Mutating a minibinder against ribosomal RNA large subunit methyltransferase H

The target is bacterial ribosomal RNA large subunit methyltransferase H.

Target sequence: MAFGYRLLWIGRRARDPLLESAGDYATRLARYAPLERAMIRDSDKAGEGHALLEKLRAGDHIVCLDERGKTPTTVELSHCITGWMKNQRAVVFVIGGADGLHDDVKARARETISLSRFTLPHRLAQVVLLEQLYRAHTLLKGEKYHRA

Starting binder: MFFDEARMEIYFELMSHLPRDESQELAREVRARIRQLREELRRAGGEERENLRARLEFLERMYRVFERNLQ

Predicted structure:
Amino acid sequence: MAFGYRLLWIGRRARDPLLESAGDYATRLARYAPLERAMIRDSDKAGEGHALLEKLRAGDHIVCLDERGKTPTTVELSHCITGWMKNQRAVVFVIGGADGLHDDVKARARETISLSRFTLPHRLAQVVLLEQLYRAHTLLKGEKYHRA
Amino acid sequence: MFFDEARMEIYFELMSHLPRDESQELAREVRARIRQLREELRRAGGEERENLRARLEFLERMYRVFERNLQ
Repeated sequence: MAFGYRLLWIGRRARDPLLESAGDYATRLARYAPLERAMIRDSDKAGEGHALLEKLRAGDHIVCLDERGKTPTTVELSHCITGWMKNQRAVVFVIGGADGLHDDVKARARETISLSRFTLPHRLAQVVLLEQLYRAHTLLKGEKYHRA
Repeated sequence: MFFDEARMEIYFELMSHLPRDESQELAREVRARIRQLREELRRAGGEERENLRARLEFLERMYRVFERNLQ
């Protein structure tokens, strides 16, 4: 499998203004690496977990978003990206709903990261993730998005 | 972990343009987390207490953005 991003998130409906902002960053990120995005309709935690597990493939490098995860800096994230590219695997980010991710999904994760030391509303997570990935890629290419 | 002022301004600007109903929903989530952190702060000491204060300060700033959108 070749390197690329897949983003799976639990959401309500397609008409979410935060998803439009996420789309802008997704377009920017796609210039650096392939990117696929898929929403799974919210339900209860167990149903969300089952649906997420059905979308995961063998060999996926699964990264769960959880506020208890590691909180990389942009530089550290760029180093993660370098390692992911070297492994030649799809990197699949999984964003849970308001109640978080089922333990079975977390058990499949290769890594767990947090987008910030601070607590973020779950609906903001996709925008922040895509923005941070875009920033990390600009750093890898020597293109400055913002100053450290 | 690091605190990036430019990154925060991007997030706050995105939130400041949300429709009112979206702002109300996020504001409720943020208020619930503020209440939770305040309870934890009452029981915390030492370094944990300082970390909780920083998290609370951040959420209170975020809530101010939503308050403007609710007006």

All structures and binding outcomes here are computed predictions, not measurements.

1. With M62W in place, the binder is predicted to roughly match the starting design. This puts a large indole on helix 3, but neither version docks convincingly, so there are no contacts to compare. The starting design remains the current lead.

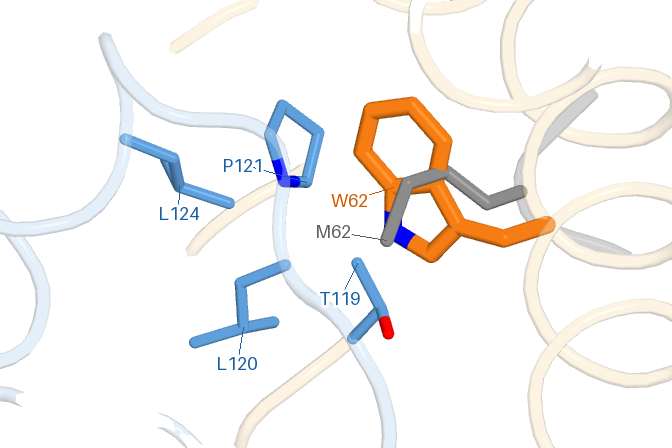
M62W near target T119, L120, P121 and L124, with the old side chain gray, the new one orange and target residues blue. Here and below, any dashes link polar atoms that lie close in one sampled model; a bond that most other predictions lack is treated as absent in the text.

2. The E25A mutant is judged about equal to the current lead in predicted binding. Removing this negative charge from helix 2 leaves the binding mode unresolved, and the mutation is dropped.

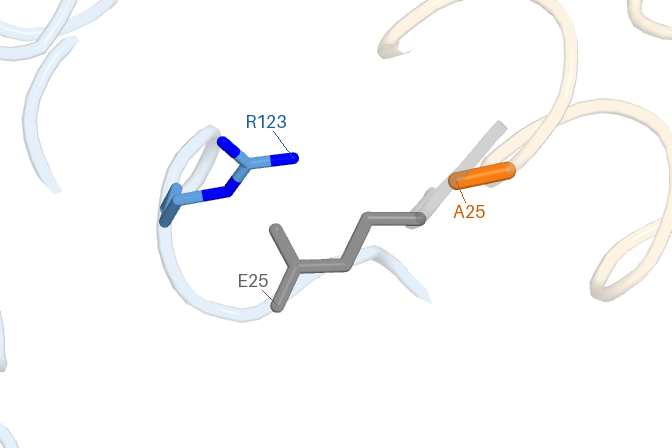
E25A beside target R123.

3. With F2I, the modelled association seems to hold at about the same level. Trading a ring for a branched side chain in the N-terminal loop still gives no reliable placement, so F2 stays.

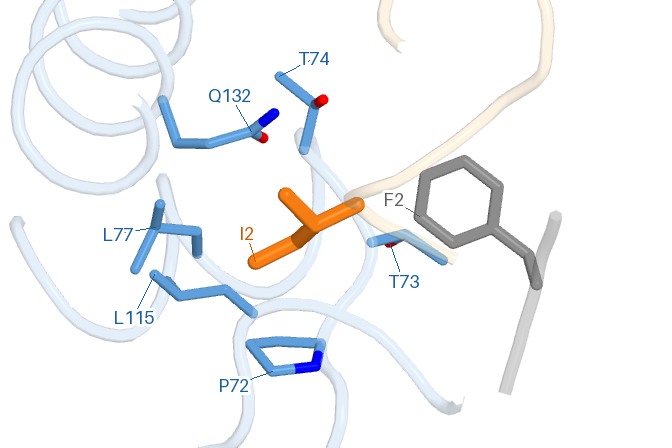
F2I near target P72, T73, L115 and Q132, with the old binder overlaid on the new pose.

4. For R7S, predicted binding improves greatly. The binder now has a defined pose, with S7 on helix 1 hydrogen bonding to target E131, Q132 and R135. A small hydroxyl probably fits against this target helix where arginine would be crowded and repelled by R135. This mutant becomes the current lead.

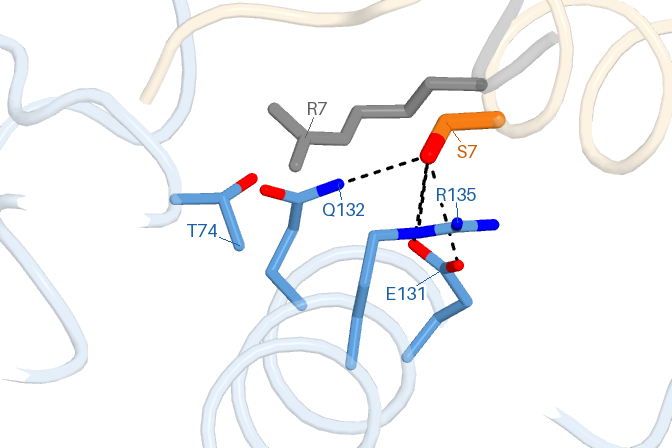
R7S among target T74, E131, Q132 and R135.

5. Binding by the M15F mutant is predicted to trail the current lead. Both side chains pack from helix 1 against target L124, so the contacts alone don't explain the loss. Flexible methionine may simply fit better than a rigid ring, and it is retained.

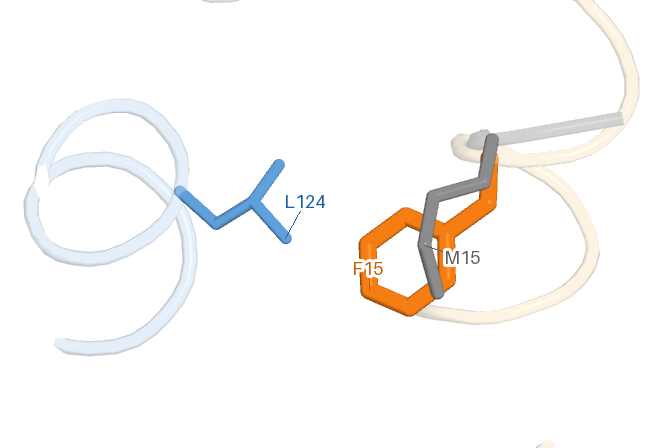
M15F beside target L124.

6. After R55D, the expected affinity is about the same. On helix 3, R55 forms a salt bridge with target E67, rests on F118 and hydrogen bonds to T119; D55 instead lies against target R117 and F118 and bonds to the F118 backbone. Binder N51 and M62 gain packing, while D4 loses its salt bridge to target R135 and F58 leaves target L120. These changes may cancel, and the lead is unchanged.

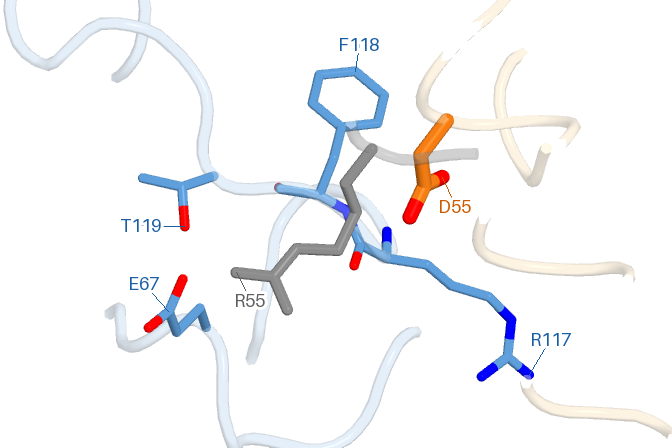
R55D with target E67, R117, F118 and T119.

7. With F2L in place, the binder is computed to be level with the current lead. The loop residue packs against target S116 instead of R117, apparently an even trade of hydrophobic contact. F2 is kept.

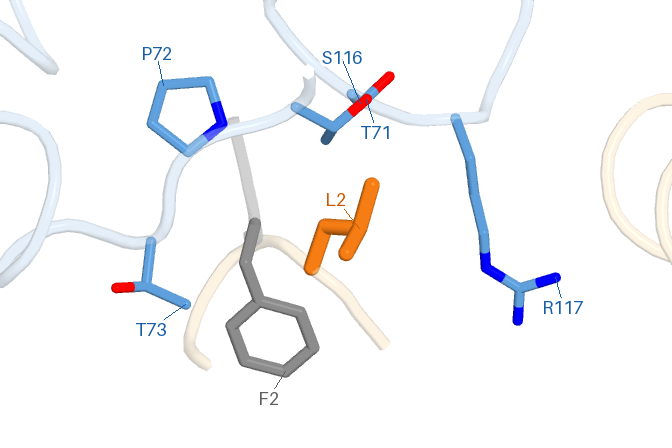
F2L near target T71, S116 and R117.

8. The S7K mutant is judged far worse in predicted binding and is discarded. The serine's hydrogen bonds to target E131, Q132 and R135 go, and so does any dependable pose. Lysine echoes the original arginine, suggesting that a long cationic side chain suits this spot poorly.

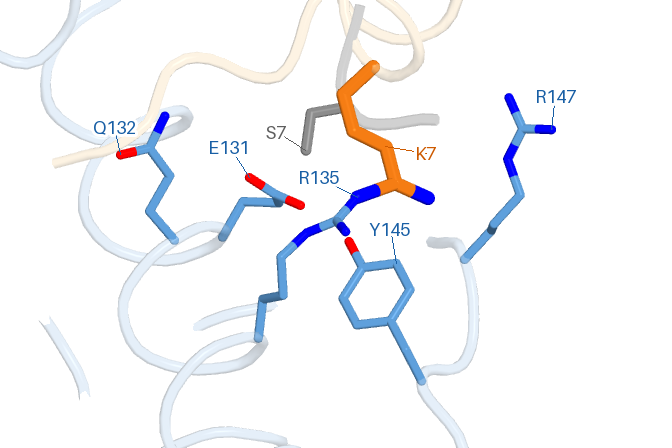
S7K among target E131, Q132, R135, Y145 and R147.

9. With R33P, the modelled association seems essentially unchanged. On helix 2, R33 pairs with target E67, whereas proline makes no lasting contact. Binder R55 also loses E67, and binder E29 comes off target P121. The contacts don't explain why these losses, plus a proline in a helix, cost so little. The lead keeps R33.

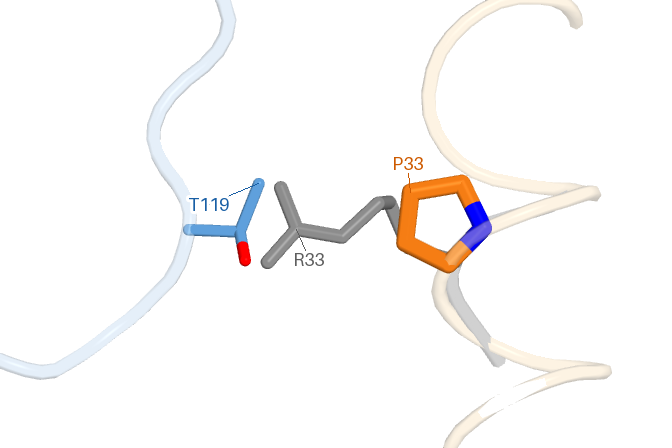
R33P near target T119, with the old binder overlaid on the new pose.

10. For F2P with E22A, predicted binding deteriorates. F2 packs against target R117, while P2 only grazes T71 and R117. On helix 2, E22 forms salt bridges with target R13 and R123; A22 gives these up, escapes the nearby negative charge of target D16 and packs against P17 and L18. The pose shifts, with binder I10 and Y11 gaining contacts as F3, D4 and S7 lose some. The missing salt bridges are a plausible cause, but neither mutation is tested alone. Both are dropped.

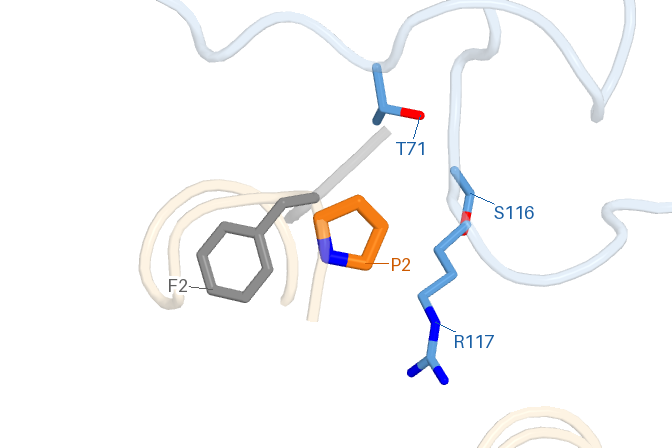
F2P near target T71, S116 and R117, with the old binder overlaid on the new pose.

11. Binding by the double mutant L14I, L59N is predicted to surpass the current lead. Position 14 on helix 1 sits against target S21 either way. On helix 3, L59 packs against target T119, while N59 hydrogen bonds to its backbone. An amide may suit that loop's backbone better than a hydrocarbon does, though the credit can't be assigned to either mutation. Both join R7S in the current lead.

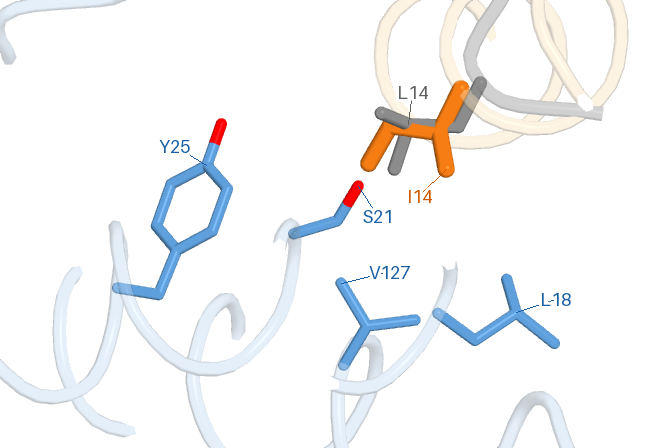
L14I among target L18, S21, Y25 and V127.

12. After P19K and F58L, the expected affinity is lower. Binder loop residue P19 rests on target P17, but lysine finds no steady partner. On helix 3, F58 covers target F118 and L120, while leucine reaches only F118. Either loss of hydrophobic packing could be responsible, and neither mutation is kept.

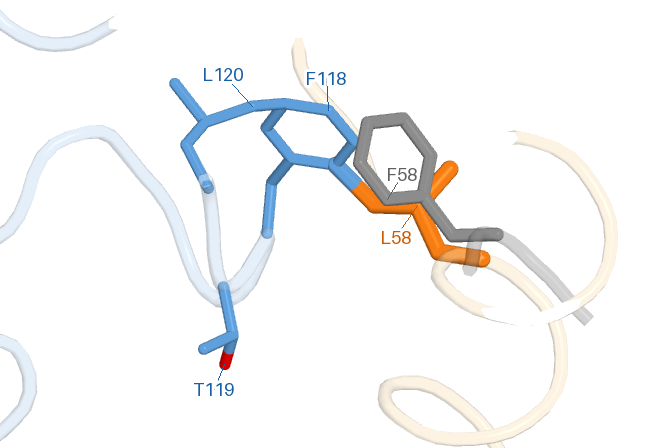
F58L beside target F118, T119 and L120.

13. With M8Y in place, the binder is predicted to underperform the current lead. Neither residue at this helix 1 position consistently touches the target, but binder F2 loses its packing against target R117. The effect is presumably indirect, and M8 stays.

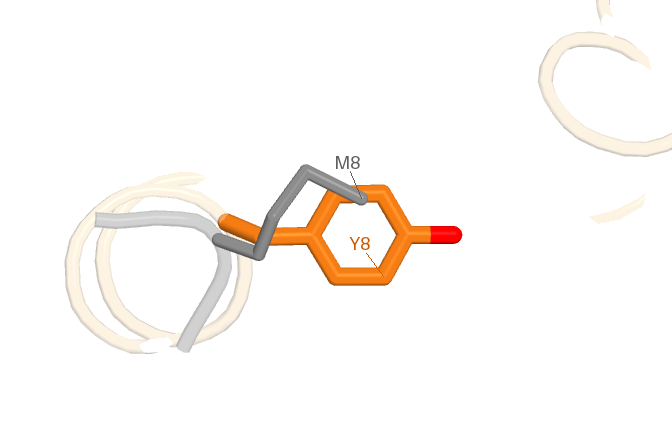
M8Y, with no target residue close enough to draw.

14. The mutant carrying S7R and I10A is judged far worse in computed binding and is rejected. R7 trades the serine's hydrogen bonds for one to target T74 and presses against Q132 and R135, bringing positive charges together. A10 loses the packing that I10 on helix 1 makes with target Y25, E131 and Y145, and binder F3 and I14 lose contacts too. The earlier position 7 results make arginine a likely culprit, while the cost of I10A alone is unknown.

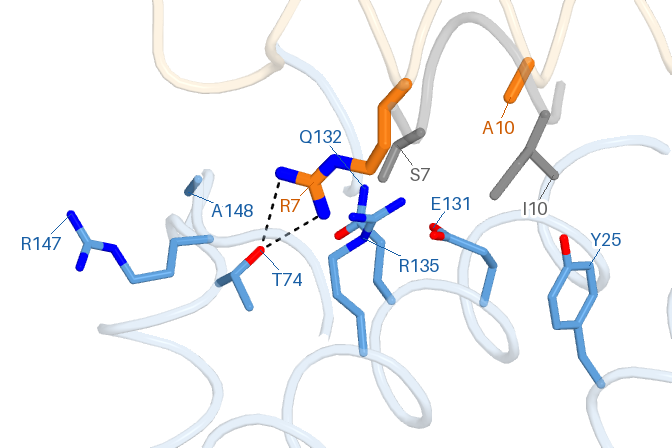
S7R and I10A near target Y25, T74, E131, Q132 and R135.

15. With S7Q, the modelled association seems to weaken. Glutamine still hydrogen bonds to target E131, but no longer to Q132, and merely packs against R135. Binder F3 and Y11 also lose contacts with target Q132. Since glutamine is neutral, length probably matters here as well as charge. S7 stays.

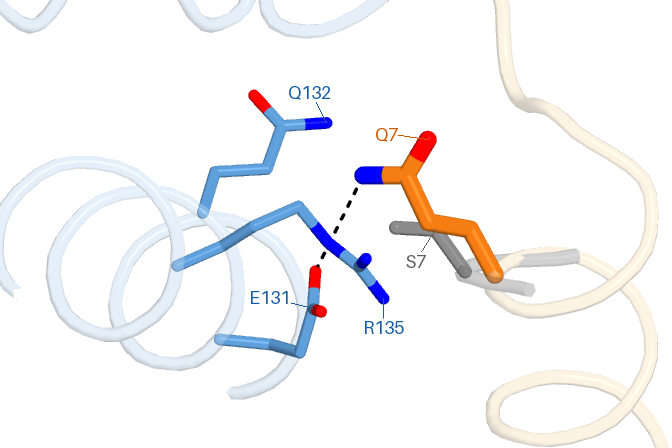
S7Q beside target E131, Q132 and R135.

16. For F58E, predicted binding falls relative to the current lead. Glutamate lies against target R117 and F118 but gives up L120. Binder E29 and V30 gain contacts, M62 moves from target P121 to F118, and P19 leaves target P17. A carboxylate is probably a poor substitute on this hydrophobic patch, and leucine also misses L120, so the ring's reach may matter. F58 is retained.

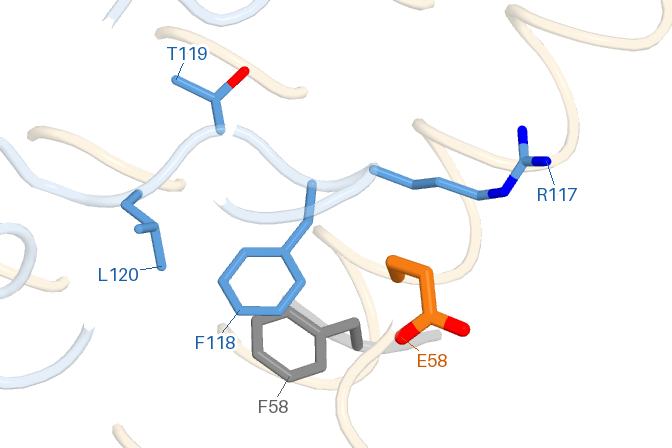
F58E with target R117, F118, T119 and L120.

17. Binding by the R55D mutant, now made alongside I14 and N59, is predicted to exceed that of the current lead. Here R55 touches target F118 and hydrogen bonds to the R117 backbone. D55 packs against target F118 and T119 and bonds to both the backbone and side chain of T119. The same mutation is neutral in mutant 6, so background matters: arginine now has no salt bridge to target E67 to lose, and N59, a helical turn away, may help position the aspartate. R55D is carried forward.

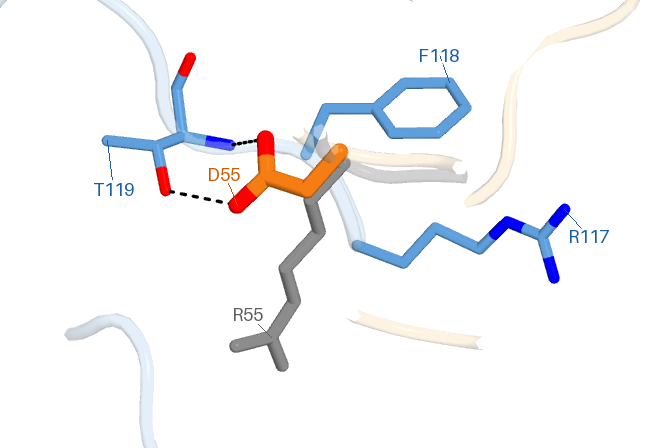
R55D beside target R117, F118 and T119.

18. After E25I, the expected affinity is about the same. E25 forms salt bridges with target R13 and R123, whereas isoleucine only brushes R123. Binder L18 gains packing against target P17, and binder E22 is no longer close to target D16, which may offset the loss. E25 is kept.

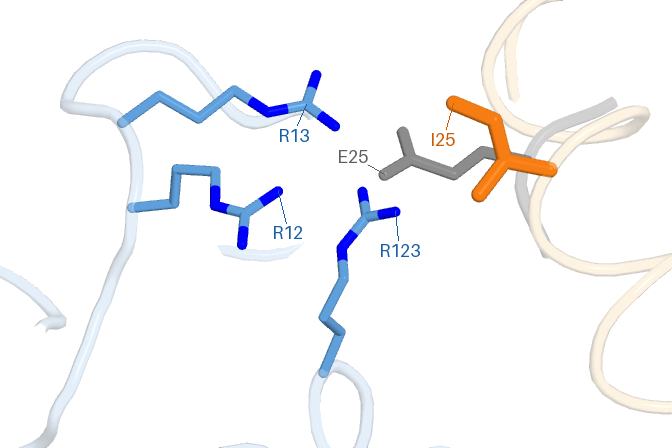
E25I near target R12, R13 and R123.

The best design overall carries R7S, L14I, R55D and L59N. It has a well-defined modelled interface and is predicted to bind far better than the starting design.

Final binder: MFFDEASMEIYFEIMSHLPRDESQELAREVRARIRQLREELRRAGGEERENLRADLEFNERMYRVFERNLQ

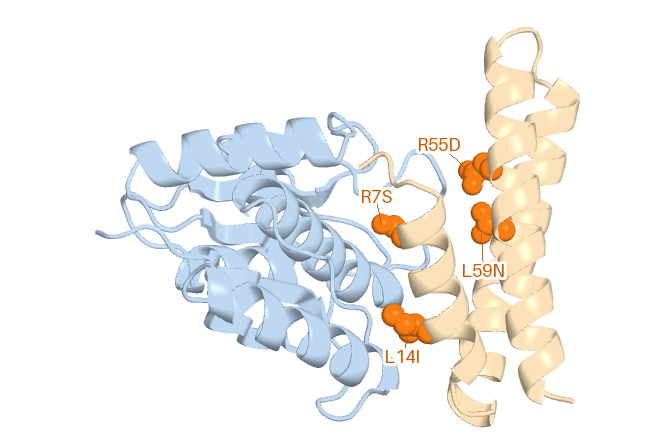
The final complex, with the target pale blue, the binder pale orange and side chains that differ from the start as orange spheres.

For this target, the predictions most clearly favor a small hydrogen-bonding residue at binder position 7, facing target E131, Q132 and R135. Serine is the best of those tried; glutamine does worse, and lysine and arginine far worse. Around it, the model places binder I10 against target Y25 and Y145, Y11 against V128 with hydrogen bonds to E131 and Q132, and I14 against S21. At binder position 15, methionine is preferred to phenylalanine for covering target L124.

Along the target loop from F118 to P121, the predictions favor an aromatic ring flanked by short polar groups: binder F58 spans target F118 and L120, while D55 and N59 hydrogen bond to target T119. The aspartate helps only once I14 and N59 are present. Binder L26, E29 and M62 pack around target P121. Elsewhere, binder P19 rests on target P17, and acidic E22 and E25 meet target R13 and R123, although E25 appears replaceable.

The predictions argue against long or positive side chains at position 7, tyrosine at 8 and glutamate at 58. They also suggest keeping I10, P19 and E22, though that evidence comes only from double mutants.